# Reading the interface between a nanobody and a glycine cleavage H-protein

The target was the glycine cleavage H-protein from Aerococcus: MEKVYTDNGLWLTQTADKQVIIGLSKAGQEEFGDISFINYLVDQDLVAGEAFVSIEAEKAVTDILAPLSGKLVGKNEKAEGTPTDLNSDKDNLNWLVAVEPSSAFDPTTFKPEETK

The starting binder was a 125-residue nanobody (VHH): QVQLVESGGGSVQAGGSLRLSCAASGSTIDDYTIGWFRQAPGKEREGVAALLVAYGMPYYANSVKGRFTVSLDNAKNTVYLQMNSLKPEDTALYYCAAGRSVKIGEIKLSAFDYWGQGTQVTVSA

The site on the target comprised strand residues Trp11, Thr13, Gln19, Ile21, Val73, Gly74, Ala98 and Glu100, loop residues Ala16, Asp17 and Trp95, and helical residues Lys78, Asp91 and Asn92. The nanobody initially approached it through Tyr55 and Met57 in CDR2 and Lys103 and Ile104 in CDR3. Numbering runs sequentially along each chain and follows no antibody scheme.

All structures and outcomes here are computed predictions, unverified by experiment. Each step made replacements in the binder and compared the result with the best design so far, called the reference.

## Step 1: Position 55

Replacing tyrosine 55 with leucine was predicted to be strongly unfavorable for binding. In CDR2, Tyr55 had rested against the target's Ile21, Asp91 and Trp95, with a backbone hydrogen bond to Trp95. The leucine variant could not be placed reliably on the target. Leucine is hydrophobic too, so tyrosine's flat ring, reach or hydroxyl probably mattered. The starting design remained the reference.

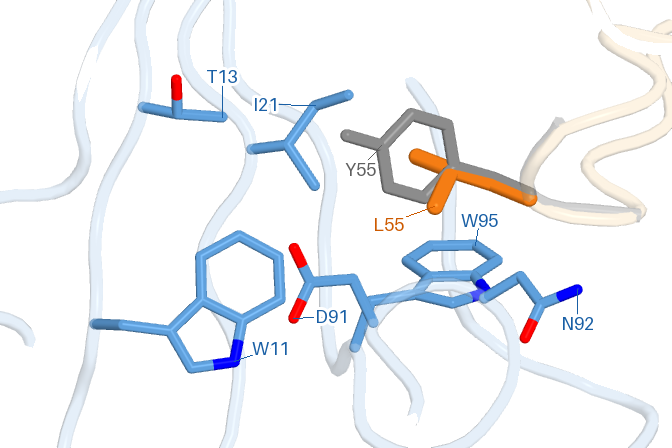
Tyrosine 55 to leucine, overlaid on the earlier pose near target Ile21, Asp91 and Trp95, with the old side chain gray, the new one orange and target residues blue. Dashes in these pictures mark polar contacts in a single prediction; the description keeps to bonds found in a majority of the models.

## Step 2: Positions 55, 102 and 103

The predicted effect of tyrosine 55 to tryptophan, valine 102 to methionine and lysine 103 to asparagine was strongly negative. In CDR3, Val102 had only grazed the target's Asp17, while Lys103 lay against Asp17 and Gln19 and formed a salt bridge with Glu100. Neutral asparagine cannot form that bridge, and tryptophan may have crowded the space Tyr55 had filled. No dependable pose emerged, and the set was dropped.

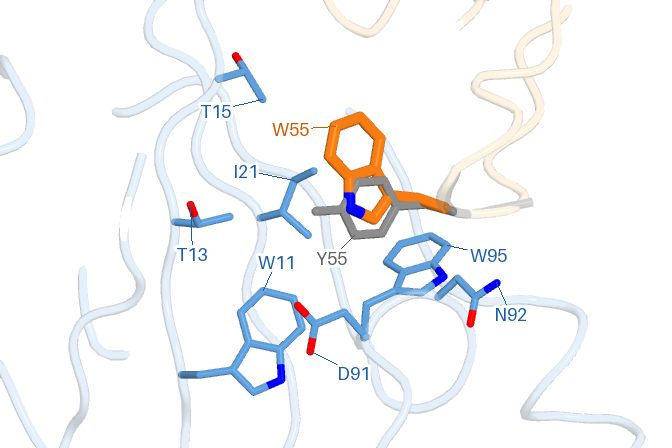
Tyrosine 55 to tryptophan, overlaid on the earlier pose near target Trp11, Ile21 and Trp95.

## Step 3: Positions 54, 57 and 103

The variant with alanine 54 to lysine, methionine 57 to leucine and lysine 103 to proline was thought to be less able to bind. Lys54, like alanine, just brushed the target's Asn92. Leu57 kept methionine's contact with Trp95 but lost Ala98, and binder Tyr55 gained a contact with Thr13. Pro103 retained only Asp17, giving up Gln19 and the Glu100 salt bridge, a plausible but unisolated cause. The reference stood.

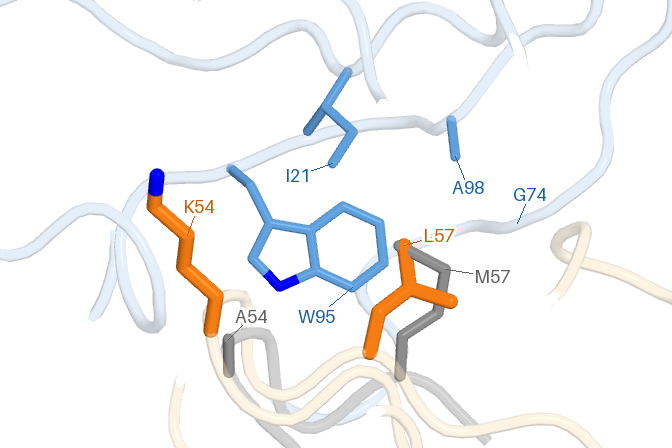
Methionine 57 to leucine and alanine 54 to lysine, with target Ile21, Gly74, Trp95 and Ala98.

## Step 4: Positions 56, 57 and 58

Once glycine 56 to glutamate, methionine 57 to leucine and proline 58 to glycine were in the sequence, predicted affinity was higher. Glu56 lightly touched the target's Asn92, where glycine had made no lasting contact. Leu57 again kept Trp95 and lost Ala98, and neither residue at 58 steadily met the target. These contacts did not explain the gain, though CDR2 may have settled differently. All three replacements entered the reference.

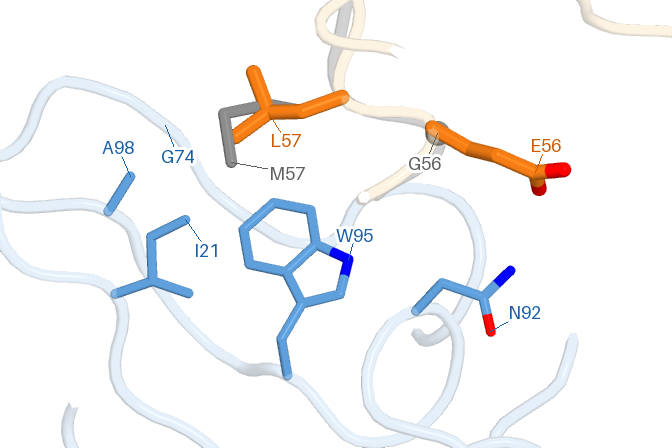
Methionine 57 to leucine and glycine 56 to glutamate, with target Asn92, Trp95 and Ala98.

## Step 5: Position 57

Replacing leucine 57 with asparagine was modelled as highly unfavorable for binding. Both side chains lay against the target's Trp95, so a lost contact was not the explanation. They are similar in size, but asparagine's polar amide is costly to shield from water and probably made a poorer partner for the indole ring. Leu57 stayed.

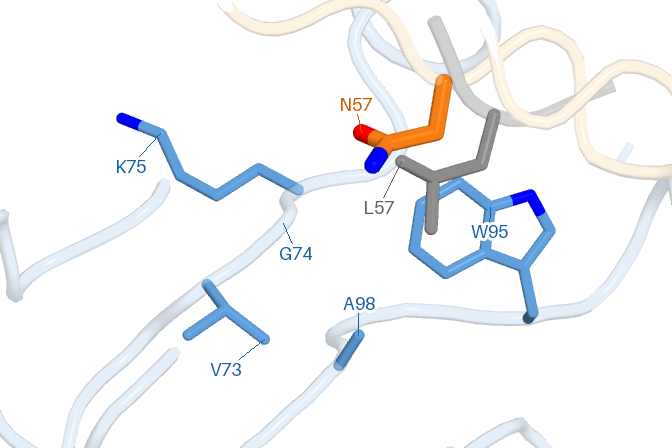
Leucine 57 to asparagine, with target Val73, Gly74, Trp95 and Ala98.

## Step 6: Positions 55, 57 and 101

The computed effect of tyrosine 55 to methionine, leucine 57 to proline and serine 101 to glutamine was sharply negative. Ser101, in CDR3, had only skimmed the target's Ala16 and Asp17. The other replacements altered both binder residues resting on Trp95, removing a ring and constraining the backbone. That may be why no convincing complex was found. None was kept.

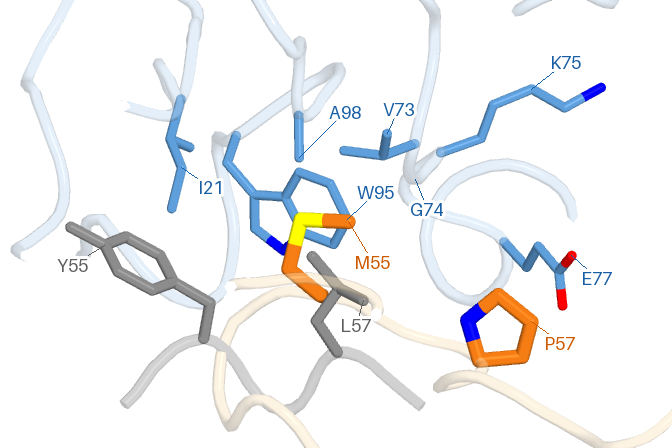
Tyrosine 55 to methionine and leucine 57 to proline, overlaid on the earlier pose near target Ile21, Gly74 and Trp95.

## Step 7: Positions 56, 102 and 103

With glutamate 56 to histidine, valine 102 to tyrosine and lysine 103 to serine, the binder was expected to be far less able to bind. In the reference, Glu56 grazed the target's Asn92, the backbone of Val102 hydrogen-bonded to Asp17, and Lys103 paired with Glu100. Serine lacks the charge and length for that pairing, though the variant's position was too uncertain to assign blame. It was set aside.

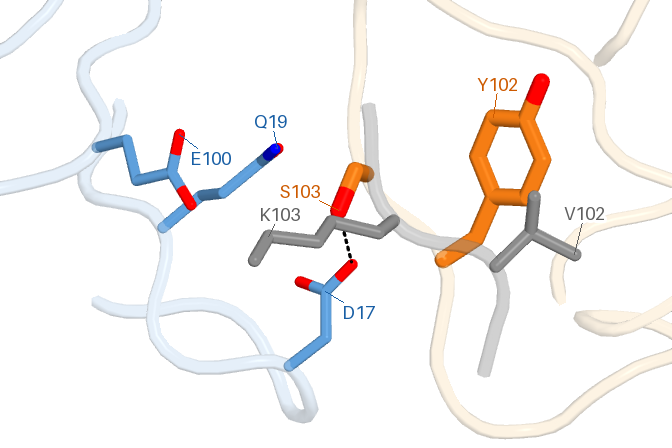
Lysine 103 to serine and valine 102 to tyrosine, with target Asp17, Gln19 and Glu100.

## Step 8: Positions 57, 101 and 104

After leucine 57 to phenylalanine, serine 101 to leucine and isoleucine 104 to valine, predicted affinity was much lower. Ile104, in CDR3, had nestled against the target's Gln19 and Val73, with a backbone hydrogen bond to Gln19. All three new residues were hydrophobic, yet no reliable pose resulted. A bulkier ring beside Trp95 or a shorter side chain at 104 could have spoiled the fit. The reference was retained.

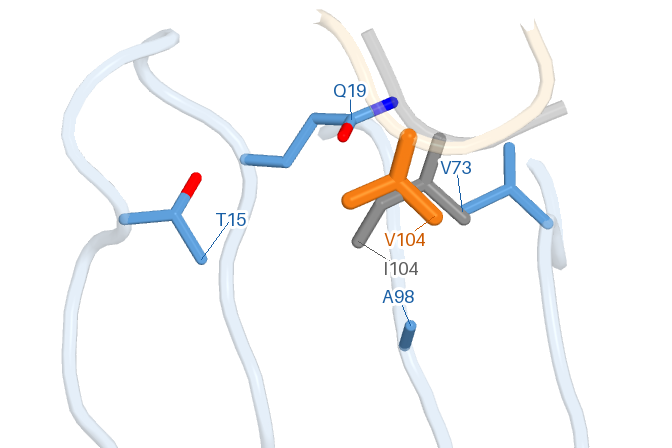
Isoleucine 104 to valine, with target Thr15, Gln19, Val73 and Ala98.

## Step 9: Positions 52, 57 and 104

Leucine 52 to phenylalanine, leucine 57 to glutamate and isoleucine 104 to methionine were together predicted to be very unfavorable. Leu52, in CDR2, had made only glancing contact with the target's Ile21. Glutamate put a charge where leucine had covered Trp95, echoing the polar replacement in step 5, and methionine removed the branched shape beside Val73. The binding arrangement became uncertain, and the set was discarded.

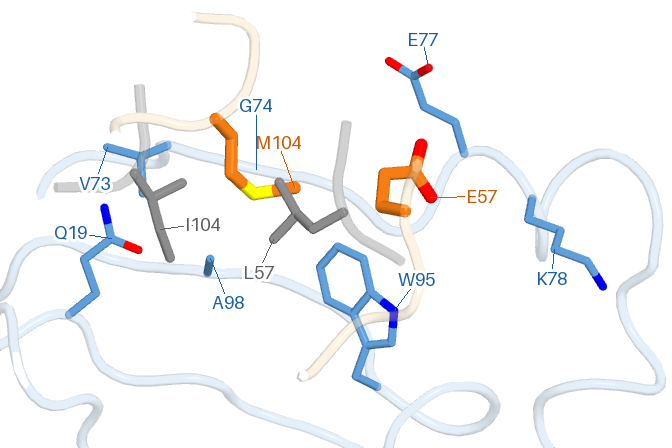
Isoleucine 104 to methionine and leucine 57 to glutamate, with target Gln19, Val73 and Trp95.

## Step 10: Positions 55, 102 and 104

The modelled effect of tyrosine 55 to aspartate, valine 102 to phenylalanine and isoleucine 104 to leucine was strongly negative. No trustworthy pose remained. Aspartate offered a short, charged side chain where a ring had met the target's Ile21 and Trp95, and Asp91 may have repelled it. The added bulk near Asp17 and shifted branching near Val73 could not be judged separately. The reference held.

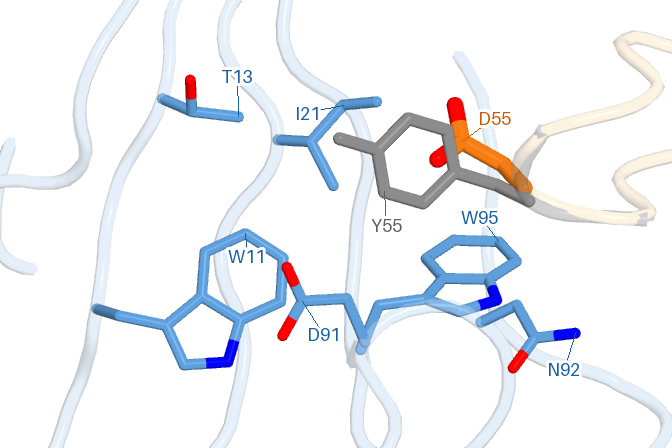
Tyrosine 55 to aspartate, overlaid on the earlier pose near target Ile21, Asp91 and Trp95.

## Step 11: Position 57

The leucine 57 to alanine variant was thought to leave the binder much less able to bind. Leucine had covered part of the target's Trp95, and with alanine the complex was no longer well defined. Read alongside step 5, this suggested that the position needed both nonpolar character and enough bulk to reach the ring. Leucine was kept.

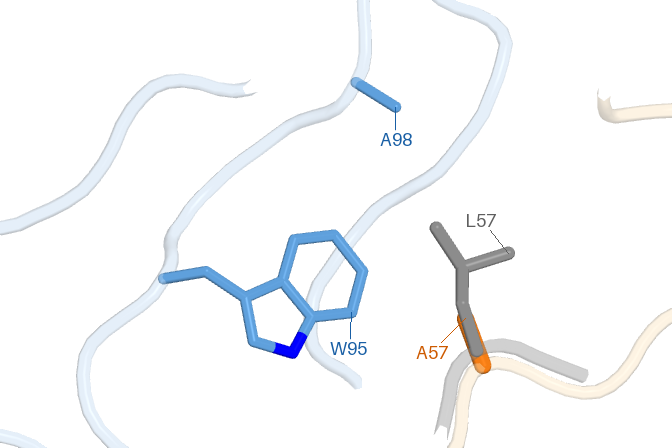
Leucine 57 to alanine, with target Trp95 and Ala98.

## Step 12: Positions 57, 101 and 109

Once leucine 57 to alanine, serine 101 to lysine and leucine 109 to proline were introduced, computed affinity was far lower. Ser101 had barely reached the target, and Leu109, in CDR3, had no persistent contact. Ala57 alone had already cost the binder a dependable pose, so the same result here said little about its companions. Nothing was carried forward.

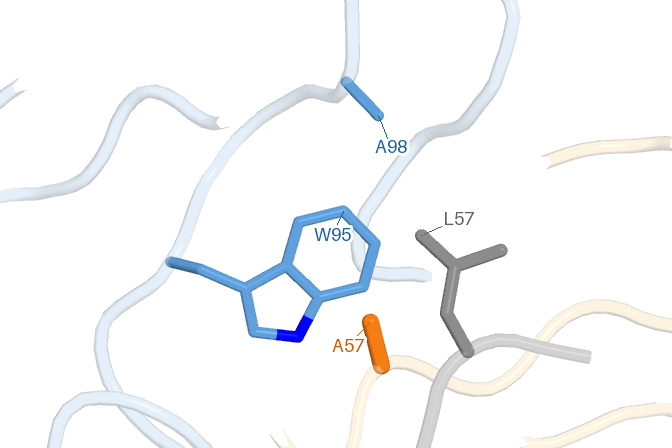
Leucine 57 to alanine, shown beside target Trp95 and Ala98.

## Step 13: Positions 52, 101 and 104

Combining leucine 52 to valine, serine 101 to tyrosine and isoleucine 104 to threonine was predicted to be highly unfavorable. The old residues at 52 and 101 had touched the target only lightly, whereas Ile104 sat against Gln19 and Val73. Threonine is branched but smaller and more polar, so it may have suited Val73 poorly. The variant had no clear placement and was dropped.

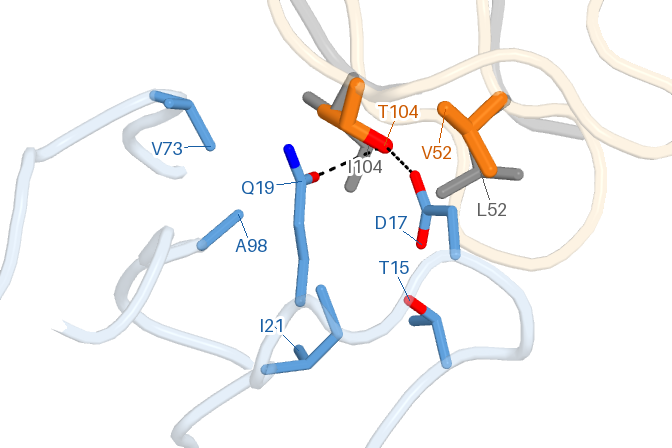
Isoleucine 104 to threonine and leucine 52 to valine, with target Gln19, Ile21 and Val73.

## Step 14: Positions 55, 101 and 104

The expected effect of tyrosine 55 to arginine, serine 101 to tyrosine and isoleucine 104 to methionine was steeply negative. Arginine might in principle pair with the target's Asp91, but it also brought charge to the nonpolar surface of Ile21 and Trp95. With the residue beside Val73 changed too, the main contacts of both loops were altered, and no credible pose appeared. The reference stayed.

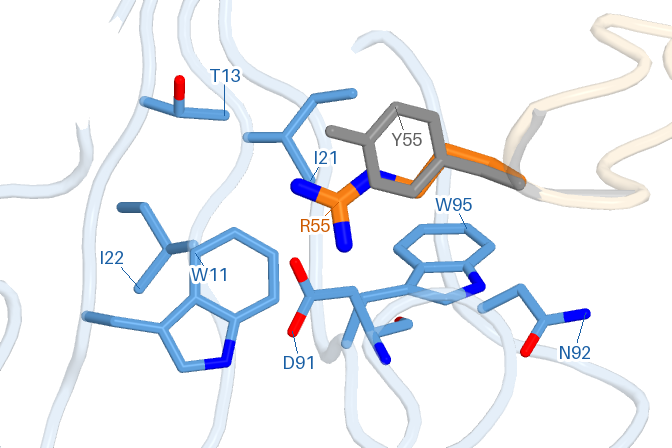
Tyrosine 55 to arginine, overlaid on the earlier pose near target Ile21, Asp91 and Trp95.

## Step 15: Positions 29, 54 and 101

The variant with isoleucine 29 to leucine, alanine 54 to arginine and serine 101 to lysine was thought to be better able to bind. Their contacts were unchanged: position 29, in CDR1, made no steady one, 54 grazed the target's Asn92, and 101 grazed Ala16 and Asp17. Added positive charge may have complemented this acidic target, but no single replacement could be credited. This became the reference.

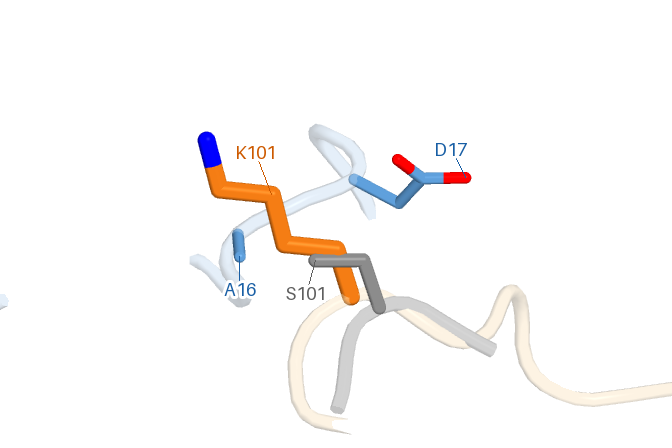
Serine 101 to lysine, with target Ala16 and Asp17.

## Step 16: Positions 55, 103 and 104

With tyrosine 55 to histidine, lysine 103 to arginine and isoleucine 104 to arginine in place, predicted affinity was much lower. Histidine offered a smaller, more polar ring than Tyr55, which in this reference also reached the target's Trp11. Arg103 preserved the charge that had paired with Glu100, but Arg104 replaced a nonpolar neighbor of Val73 with a long, charged one. Any of these could have caused the loss of a reliable pose. All were discarded.

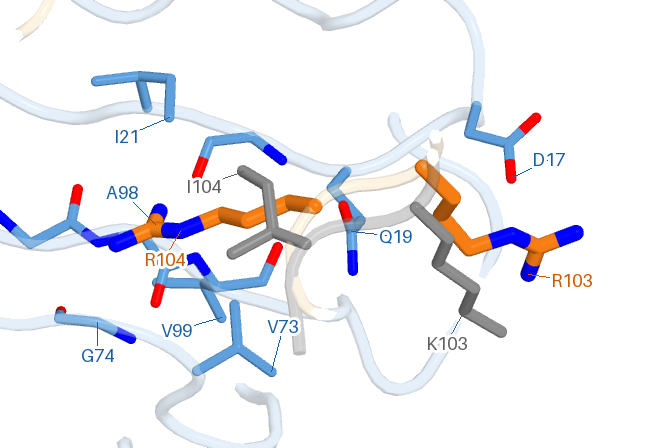
Isoleucine 104 to arginine and lysine 103 to arginine, overlaid on the earlier pose near target Asp17, Gln19 and Val73.

## Step 17: Position 54

Replacing arginine 54 with tryptophan was predicted to be favorable for binding. Arginine had merely brushed the target's Asn92. Tryptophan lay against it, made a backbone hydrogen bond to it, and hydrogen-bonded to Asp91, presumably through the indole NH. A broad ring carrying a donor seemed to suit this polar patch.

Other binder residues adjusted. Tyr55 traded its contact with Asp91 for Asn92, Leu57 reached Gly74, and Lys101 settled against Ala16, while Glu56 lost a hydrogen bond to Asn92. Trp54 joined the reference.

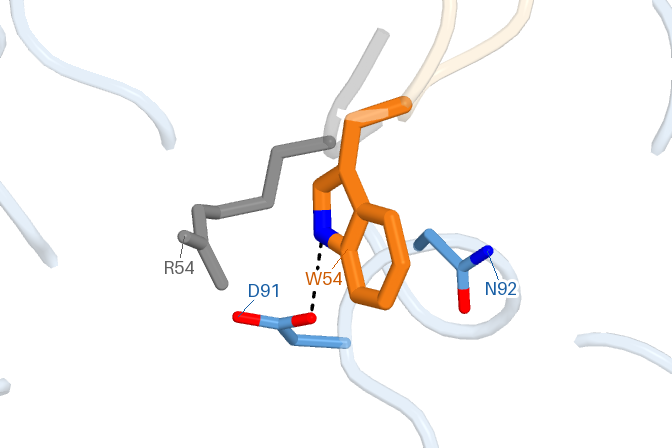
Arginine 54 to tryptophan, with target Asp91 and Asn92.

## Step 18: Positions 54, 101 and 104

The predicted effect of tryptophan 54 to histidine, lysine 101 to tyrosine and isoleucine 104 to valine was negative. His54 still hydrogen-bonded to the target's Asp91 and lay against Asn92, but the backbone bond to Asn92 was gone. Tyr101 met Ala16 as lysine had. Val104 kept Val73 and the backbone bond to Gln19 but no longer packed against Gln19. The two smaller side chains probably fitted less snugly, and the set was not adopted.

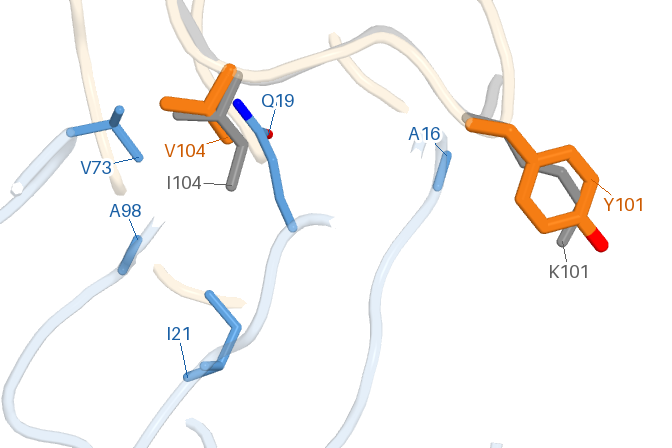
Isoleucine 104 to valine and lysine 101 to tyrosine, with target Ala16, Gln19 and Val73.

## The resulting design

The best design overall came from step 17: QVQLVESGGGSVQAGGSLRLSCAASGSTLDDYTIGWFRQAPGKEREGVAALLVWYELGYYANSVKGRFTVSLDNAKNTVYLQMNSLKPEDTALYYCAAGRKVKIGEIKLSAFDYWGQGTQVTVSA

It differed from the start by Leu29, Trp54, Glu56, Leu57, Gly58 and Lys101. It was predicted to bind far better, with a confidently modelled interface.

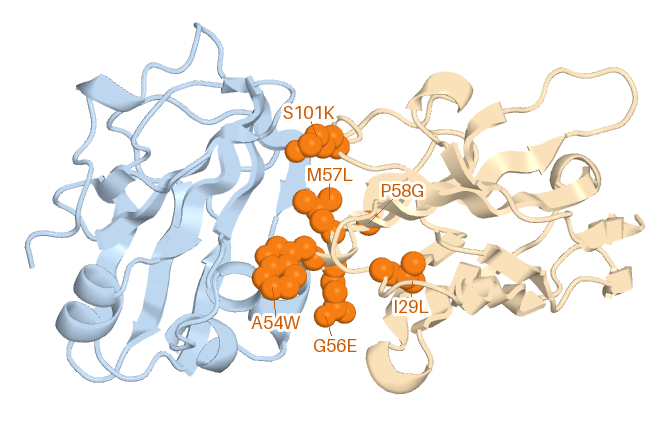
The whole final complex, with the target pale blue, the binder pale orange and side chains that differ from the start as orange spheres.

## What this target wants from a binder

In CDR2, the predictions favored tryptophan at 54 for hydrogen bonding and packing at the target's Asp91 and Asn92, tyrosine at 55 against Ile21, Asn92 and Trp95, and a medium-sized hydrophobic residue such as leucine at 57 against Gly74 and Trp95. Single replacements supported each of these choices.

In CDR3, they favored lysine at 103 for the salt bridge with Glu100, and isoleucine at 104 against Gln19 and Val73, with its backbone bonded to Gln19. Lys101 added a contact with Ala16. These preferences were less certain because those positions only ever changed in combination.

The predictions argued most directly against exchanging Tyr55 for leucine or putting a tiny or polar residue at 57. More tentatively, they disfavored every other replacement tried at 55, removing the positive charge at 103, and changing the size, shape or polarity of Ile104.